# Designing a minibinder for an Asp23/Gls24 family protein

The target is an Asp23/Gls24 family envelope stress response protein from Peptostreptococcaceae.

Target sequence: MENNNCGQIKISNEVVSTIAWIAALEVEGVESSQSIADKLLKNNGVKIQLEEEVVTVDIMVVVKFGFAIPDVAFKVQENVKNAVETMTGLDVSQVNIHVQGVSFKKDKEEAKKN

Starting binder sequence: SSRKEFLIKRFRRLKKKLLEKEYGGEEKKRIEEAFEKLERALEESPEKLIEVIEEVSKEFEDEEIRKMFRVFKEFLLAILQ

All structures and effects on binding here are computed predictions, presumably reasonable but not measured.

## Trial 1: F6Y+R13W+K17M+A78T

Problem: With the starting binder as the reference, what does F6Y+R13W+K17M+A78T do?

Solution: Predicted binding is weaker. In the reference, binder F6 rests on target I9 and I11, and binder A78 on target V15. Binder R13 and K17 hydrogen-bond to the target's E85 backbone and N82, respectively. Losing those polar side chains may matter, but the variant has no reliable placement, and no replacement can be singled out.

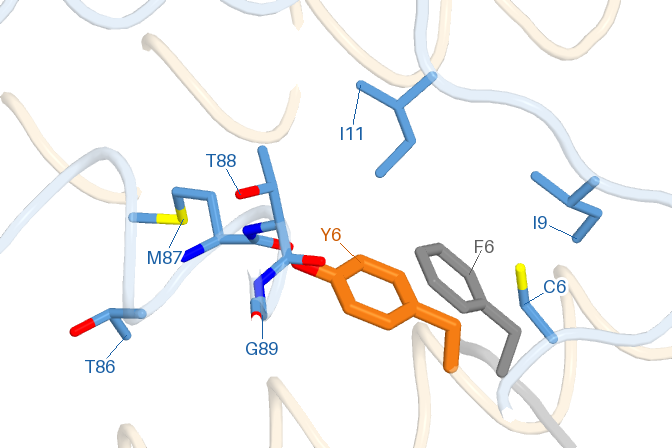
F6Y overlaid on the reference pose near target I9 and I11, with the old side chain gray, the new one orange and target residues blue. Each close-up shows one of several predicted models, with close polar atoms joined by dashes; some don't hold up in repeat predictions, and the text doesn't count them.

## Trial 2: R3E+F72Y+E74L+F75Y

Problem: How does R3E+F72Y+E74L+F75Y fare?

Solution: It is inferior by the score, and its position is uncertain. Binder R3 and E74 originally touch target I9 and I22, respectively, while both phenylalanines meet target M87. Hydroxyl groups may suit that greasy surface poorly, though the two charge changes could also contribute.

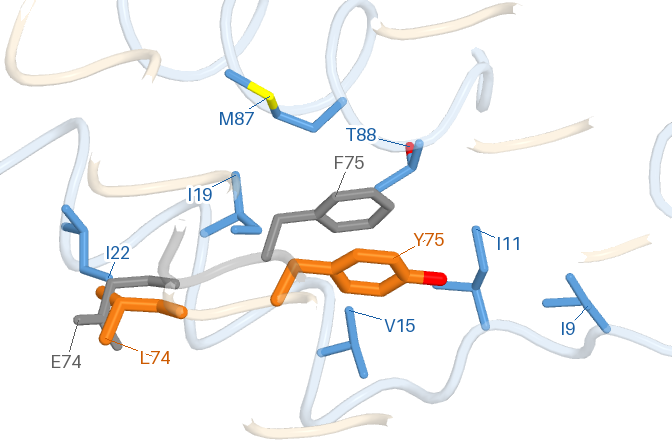
F75Y and E74L on the reference pose, near target V15, I19, I22 and M87.

## Trial 3: V71S

Problem: What follows from V71S, in the binder's fourth helix?

Solution: Computed binding goes down. Valine sits against target I19 and M87, whereas the serine variant finds no dependable fit. A small polar side chain probably covers these hydrophobic neighbours poorly.

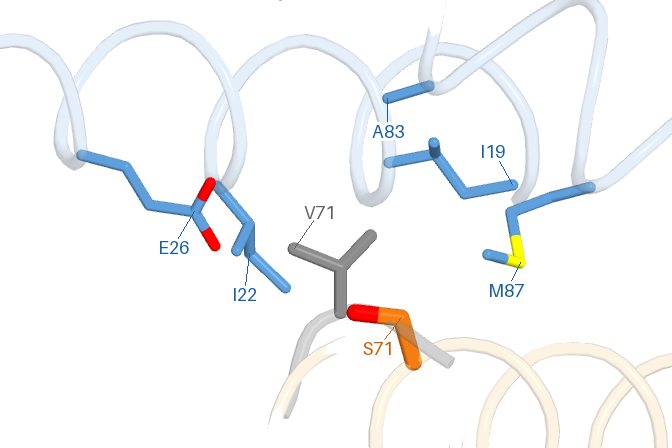
V71S among target I19, I22, E26, A83 and M87.

## Trial 4: F72Y

Problem: What does F72Y do alone?

Solution: The modelled interaction gets weaker. Binder F72 leans on target M87, and with tyrosine the docking becomes uncertain. The only addition is a hydroxyl, which may be costly to bury without a hydrogen-bond partner.

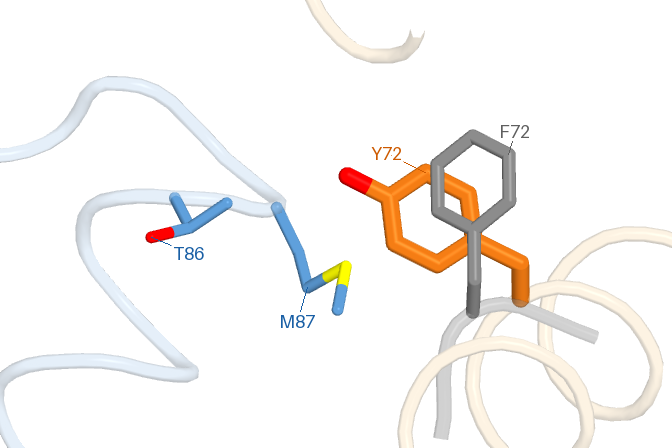
F72Y on the reference pose, beside target T86 and M87.

## Trial 5: F75W

Problem: How does the design respond to F75W?

Solution: Predicted binding is weaker. Binder F75 nestles among target V15, I19, M87 and T88, but the tryptophan variant cannot be placed reliably. Both side chains are aromatic, so the larger ring system or its polar NH is the likely difficulty.

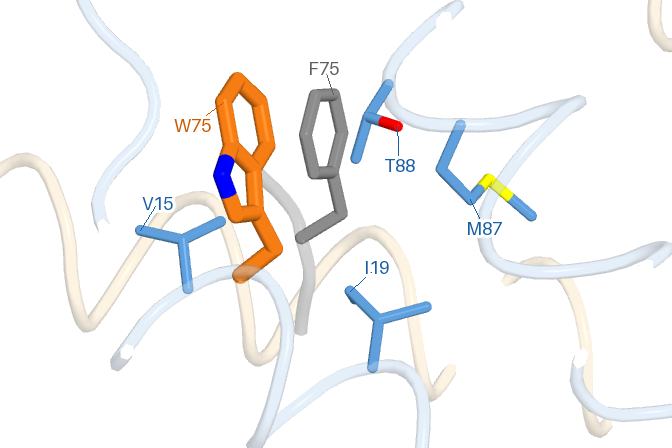
F75W on the reference pose, among target V15, I19, M87 and T88.

## Trial 6: F6H+F72M

Problem: Where does F6H+F72M leave the design?

Solution: By the score, it is inferior. The binder gives up phenyl rings that meet target I9 and I11 (position 6) and target M87 (position 72), and no clear arrangement emerges. Histidine's polarity or methionine's flexibility could be responsible.

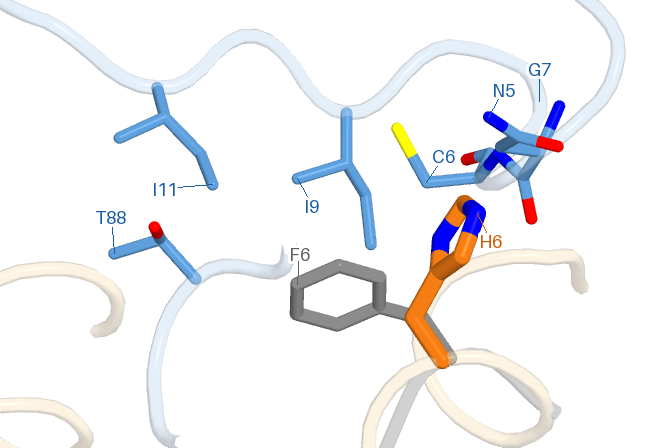
F6H on the reference pose, near target I9, I11 and T88.

## Trial 7: F6Q+R10N+L14S+K67N

Problem: What is the effect of F6Q+R10N+L14S+K67N?

Solution: Computed binding goes down, leaving the new contacts unclear. Besides the F6 ring, the binder loses R10, which hydrogen-bonds to the target's T88 backbone, L14, which grazes target T86 and M87, and K67, which lies against target E26. Smaller polar side chains plausibly provide less reach and packing.

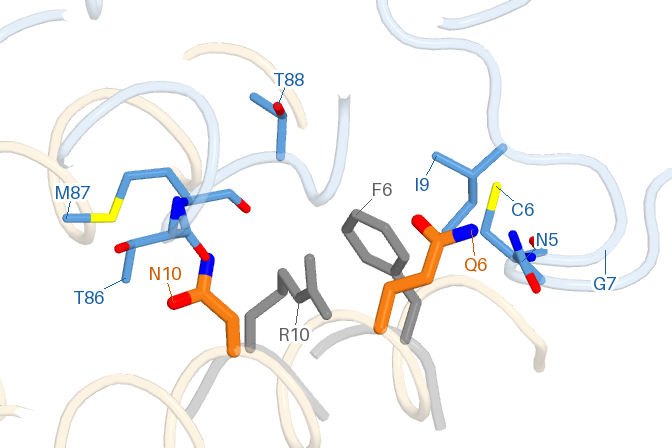
R10N and F6Q on the reference pose, near target I9, T86, M87 and T88.

## Trial 8: R3K+K9R+A78G+I79T

Problem: How does R3K+K9R+A78G+I79T compare with the reference?

Solution: The modelled interaction gets weaker, with no trustworthy placement. The first two replacements preserve charge at binder R3, which touches target I9, and binder K9, which has no lasting contact. Binder A78 and I79 both meet target V15, so glycine and threonine may thin that hydrophobic cover. Glycine could also loosen the helix.

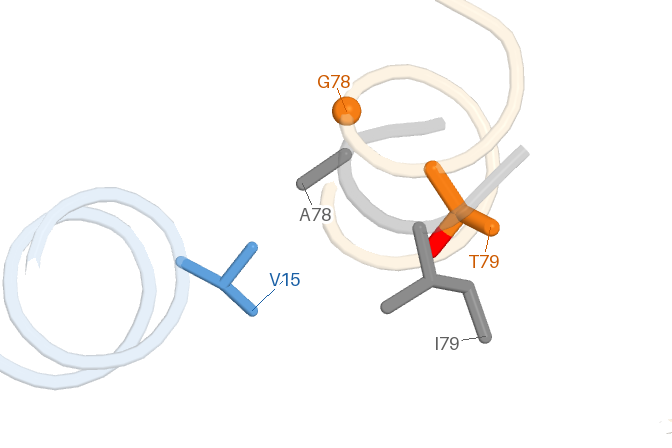
I79T and A78G on the reference pose, beside target V15.

## Trial 9: V71I

Problem: What happens with V71I?

Solution: Predicted binding is stronger, and this variant becomes the reference. Isoleucine keeps valine's contacts with target I19 and M87 and also reaches target I22, A23 and A83. One extra carbon appears to fill a hydrophobic hollow more completely, consistent with serine's loss at this position.

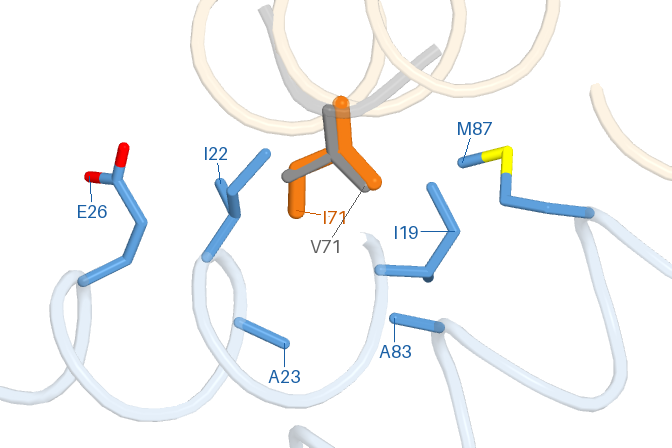
V71I among target I19, I22, A23, A83 and M87.

## Trial 10: S2A+L7V+R13V+E61K

Problem: With I71 in place, what does S2A+L7V+R13V+E61K do?

Solution: It is superior by the score, and all four replacements carry forward. Binder position 2 trades a hydrogen bond to target Q8 for a faint touch on target I9. Binder V13 still meets target T86 but lacks arginine's bond to the target's E85 backbone. Binder positions 7 and 61 make no persistent contact before or after. These contacts do not explain the gain.

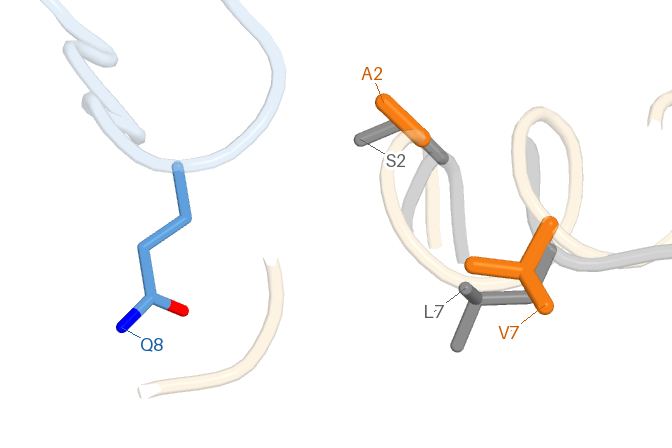
S2A and L7V, with target Q8.

## Trial 11: A2V+R70I+F72Y+A78P

Problem: What comes of A2V+R70I+F72Y+A78P?

Solution: Computed binding goes down sharply, and the docking is unresolved. Binder A2 only brushes the target, but replacing R70 removes a salt bridge with target E26. F72Y is already unfavorable alone, and proline may distort the binder's helix beside target V15. Their separate contributions are unknown.

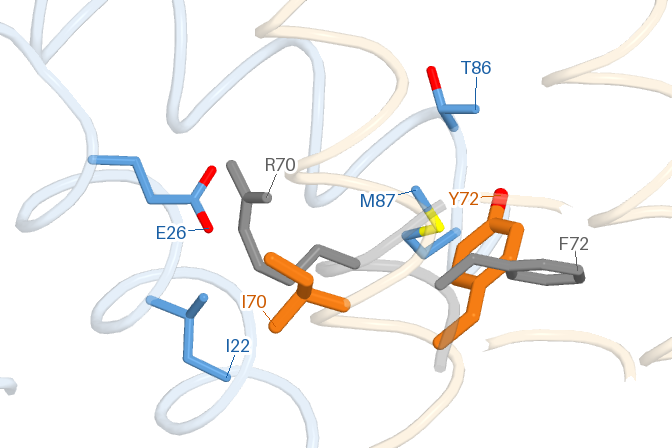
F72Y and R70I on the reference pose, near target I22, E26, T86 and M87.

## Trial 12: F75V

Problem: How does F75V fare?

Solution: Predicted binding is far weaker. Binder F75 spans target I11, V15, I19, M87 and T88, of which valine retains only I19. Binder I71 also loses target A23 and A83, and binder R10 its bond to the target's M87 backbone. New contacts from binder F6 and K17 do not compensate. Together with F75W, this suggests a site sized for phenylalanine.

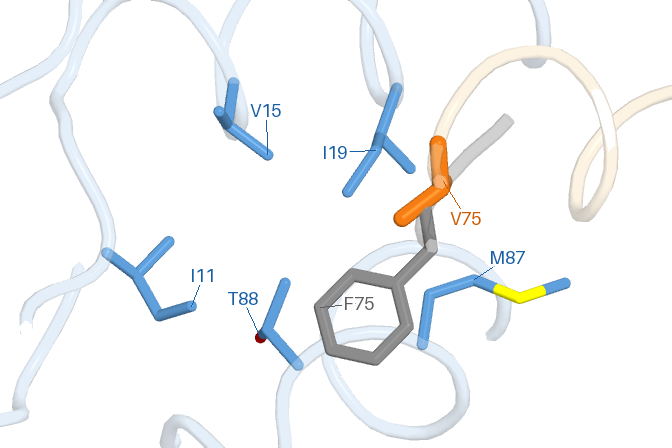
F75V among target I11, V15, I19, M87 and T88.

## Trial 13: I71A

Problem: What does I71A change?

Solution: The modelled interaction gets much weaker. Isoleucine contacts target I19, A23, A83 and M87, while the alanine variant has no convincing fit. Being nonpolar is apparently insufficient here without the bulk to fill the space.

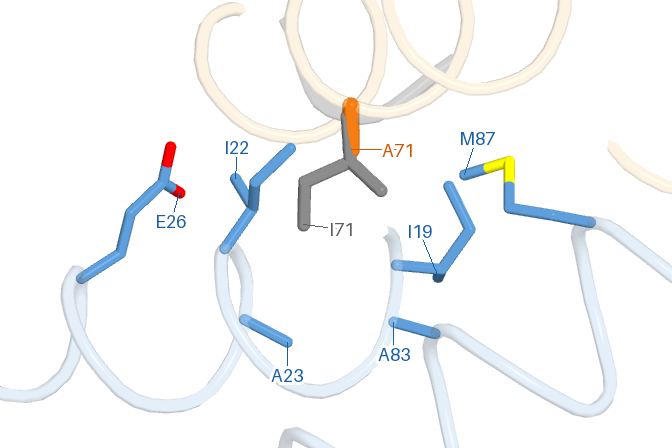
I71A on the reference pose, among target I19, A23, A83 and M87.

## Trial 14: L14F+I65V

Problem: What is the effect of L14F+I65V?

Solution: Computed binding goes up greatly, making this the reference. Binder L14 meets target T86, and phenylalanine extends that contact to target M87. The binder shifts: its F6 gains target V15, its V13 gains target T88, and its K21 hydrogen-bonds to target N82. Binder R3 and F6 leave target I9, and binder R10 loses a bond to the target's T86 backbone.

The broader ring may encourage this new seating. Binder position 65 has no steady target contact in either design, but could alter internal packing, so the credit belongs to the pair.

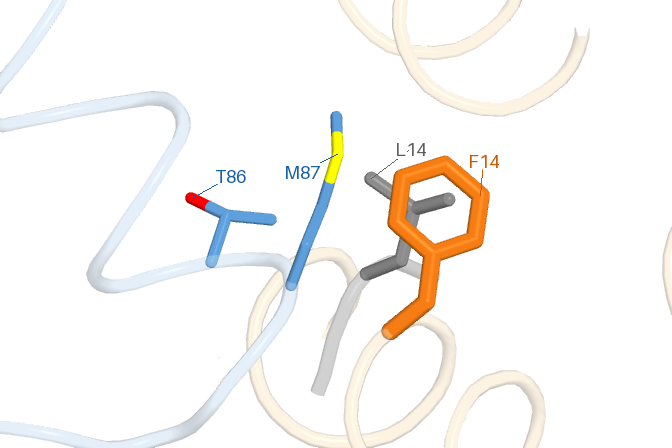
L14F beside target T86 and M87.

## Trial 15: F14W+K67L+I71V+F75L

Problem: How does the design respond to F14W+K67L+I71V+F75L?

Solution: It is far inferior by the score and cannot be positioned reliably. Leucine cannot make binder K67's hydrogen bond to target N79. The other replacements enlarge the ring against target T86 and M87 and shrink side chains covering the target helix from V15 to E26. Several fits may suffer at once.

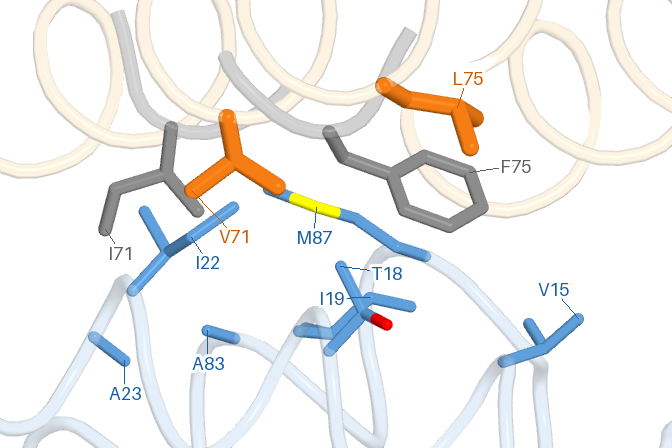
I71V and F75L on the reference pose, near target V15, I19, I22, A23 and M87.

## Trial 16: M68Q+F72Y

Problem: What happens with M68Q+F72Y?

Solution: Predicted binding is much weaker. Binder M68 lies against target N82, A83 and T86, which glutamine only skims. Binder Y72 keeps phenylalanine's contact with target M87. Looser packing and added polarity may both contribute.

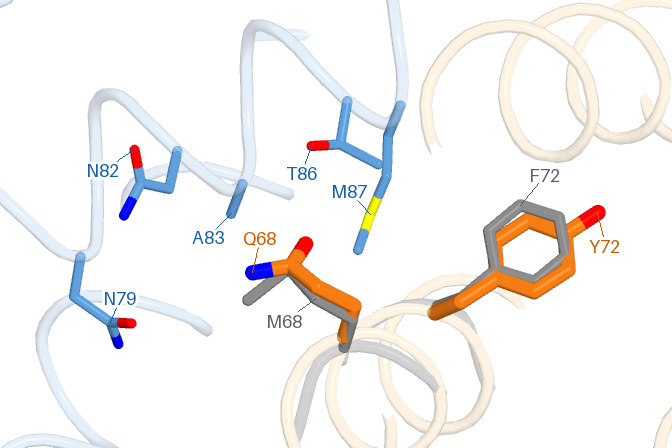
M68Q and F72Y near target N82, A83, T86 and M87.

## The resulting design

The best design comes from trial 14 and carries S2A+L7V+R13V+L14F+E61K+I65V+V71I. Its predicted binding is far stronger than the starting binder's, and its interface is modelled with confidence.

Final binder sequence: SARKEFVIKRFRVFKKKLLEKEYGGEEKKRIEEAFEKLERALEESPEKLIEVIEEVSKEFKDEEVRKMFRIFKEFLLAILQ

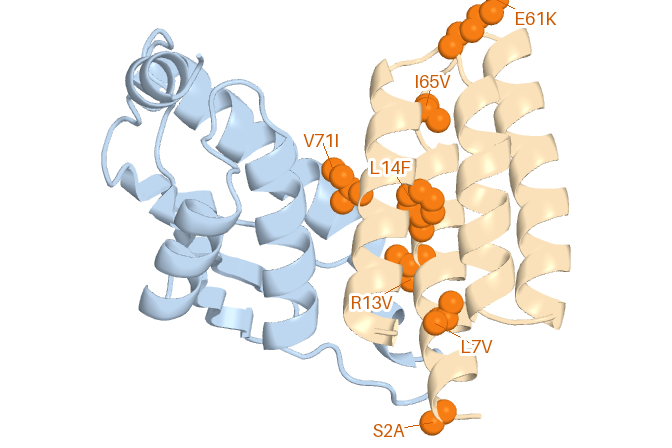
The final complex, with the target pale blue, the binder pale orange and side chains that differ from the start as orange spheres.

## What this target wants

The predictions favor closely fitted hydrophobic side chains on the binder's fourth helix: isoleucine at 71 between target I22, A23, A83 and M87, phenylalanine at 72 against target M87, and phenylalanine at 75 over target V15, T18 and I19. Single replacements support all three choices.

Evidence from combined replacements also favors binder F14 and M68 around target T86, and retaining binder F6, which ends up on target V15. Long, positively charged binder residues border this core: R70 pairs with target E26, K67 bonds to target N79, K21 to target N82 and T86, and R10 to the target's M87 backbone. None of these is tested alone.

In the binder, the predictions disfavor small or polar residues at 71, tyrosine at 72, and either enlarging or shrinking F75. Glycine and proline at 78 are also suspect, although they appear only alongside other replacements.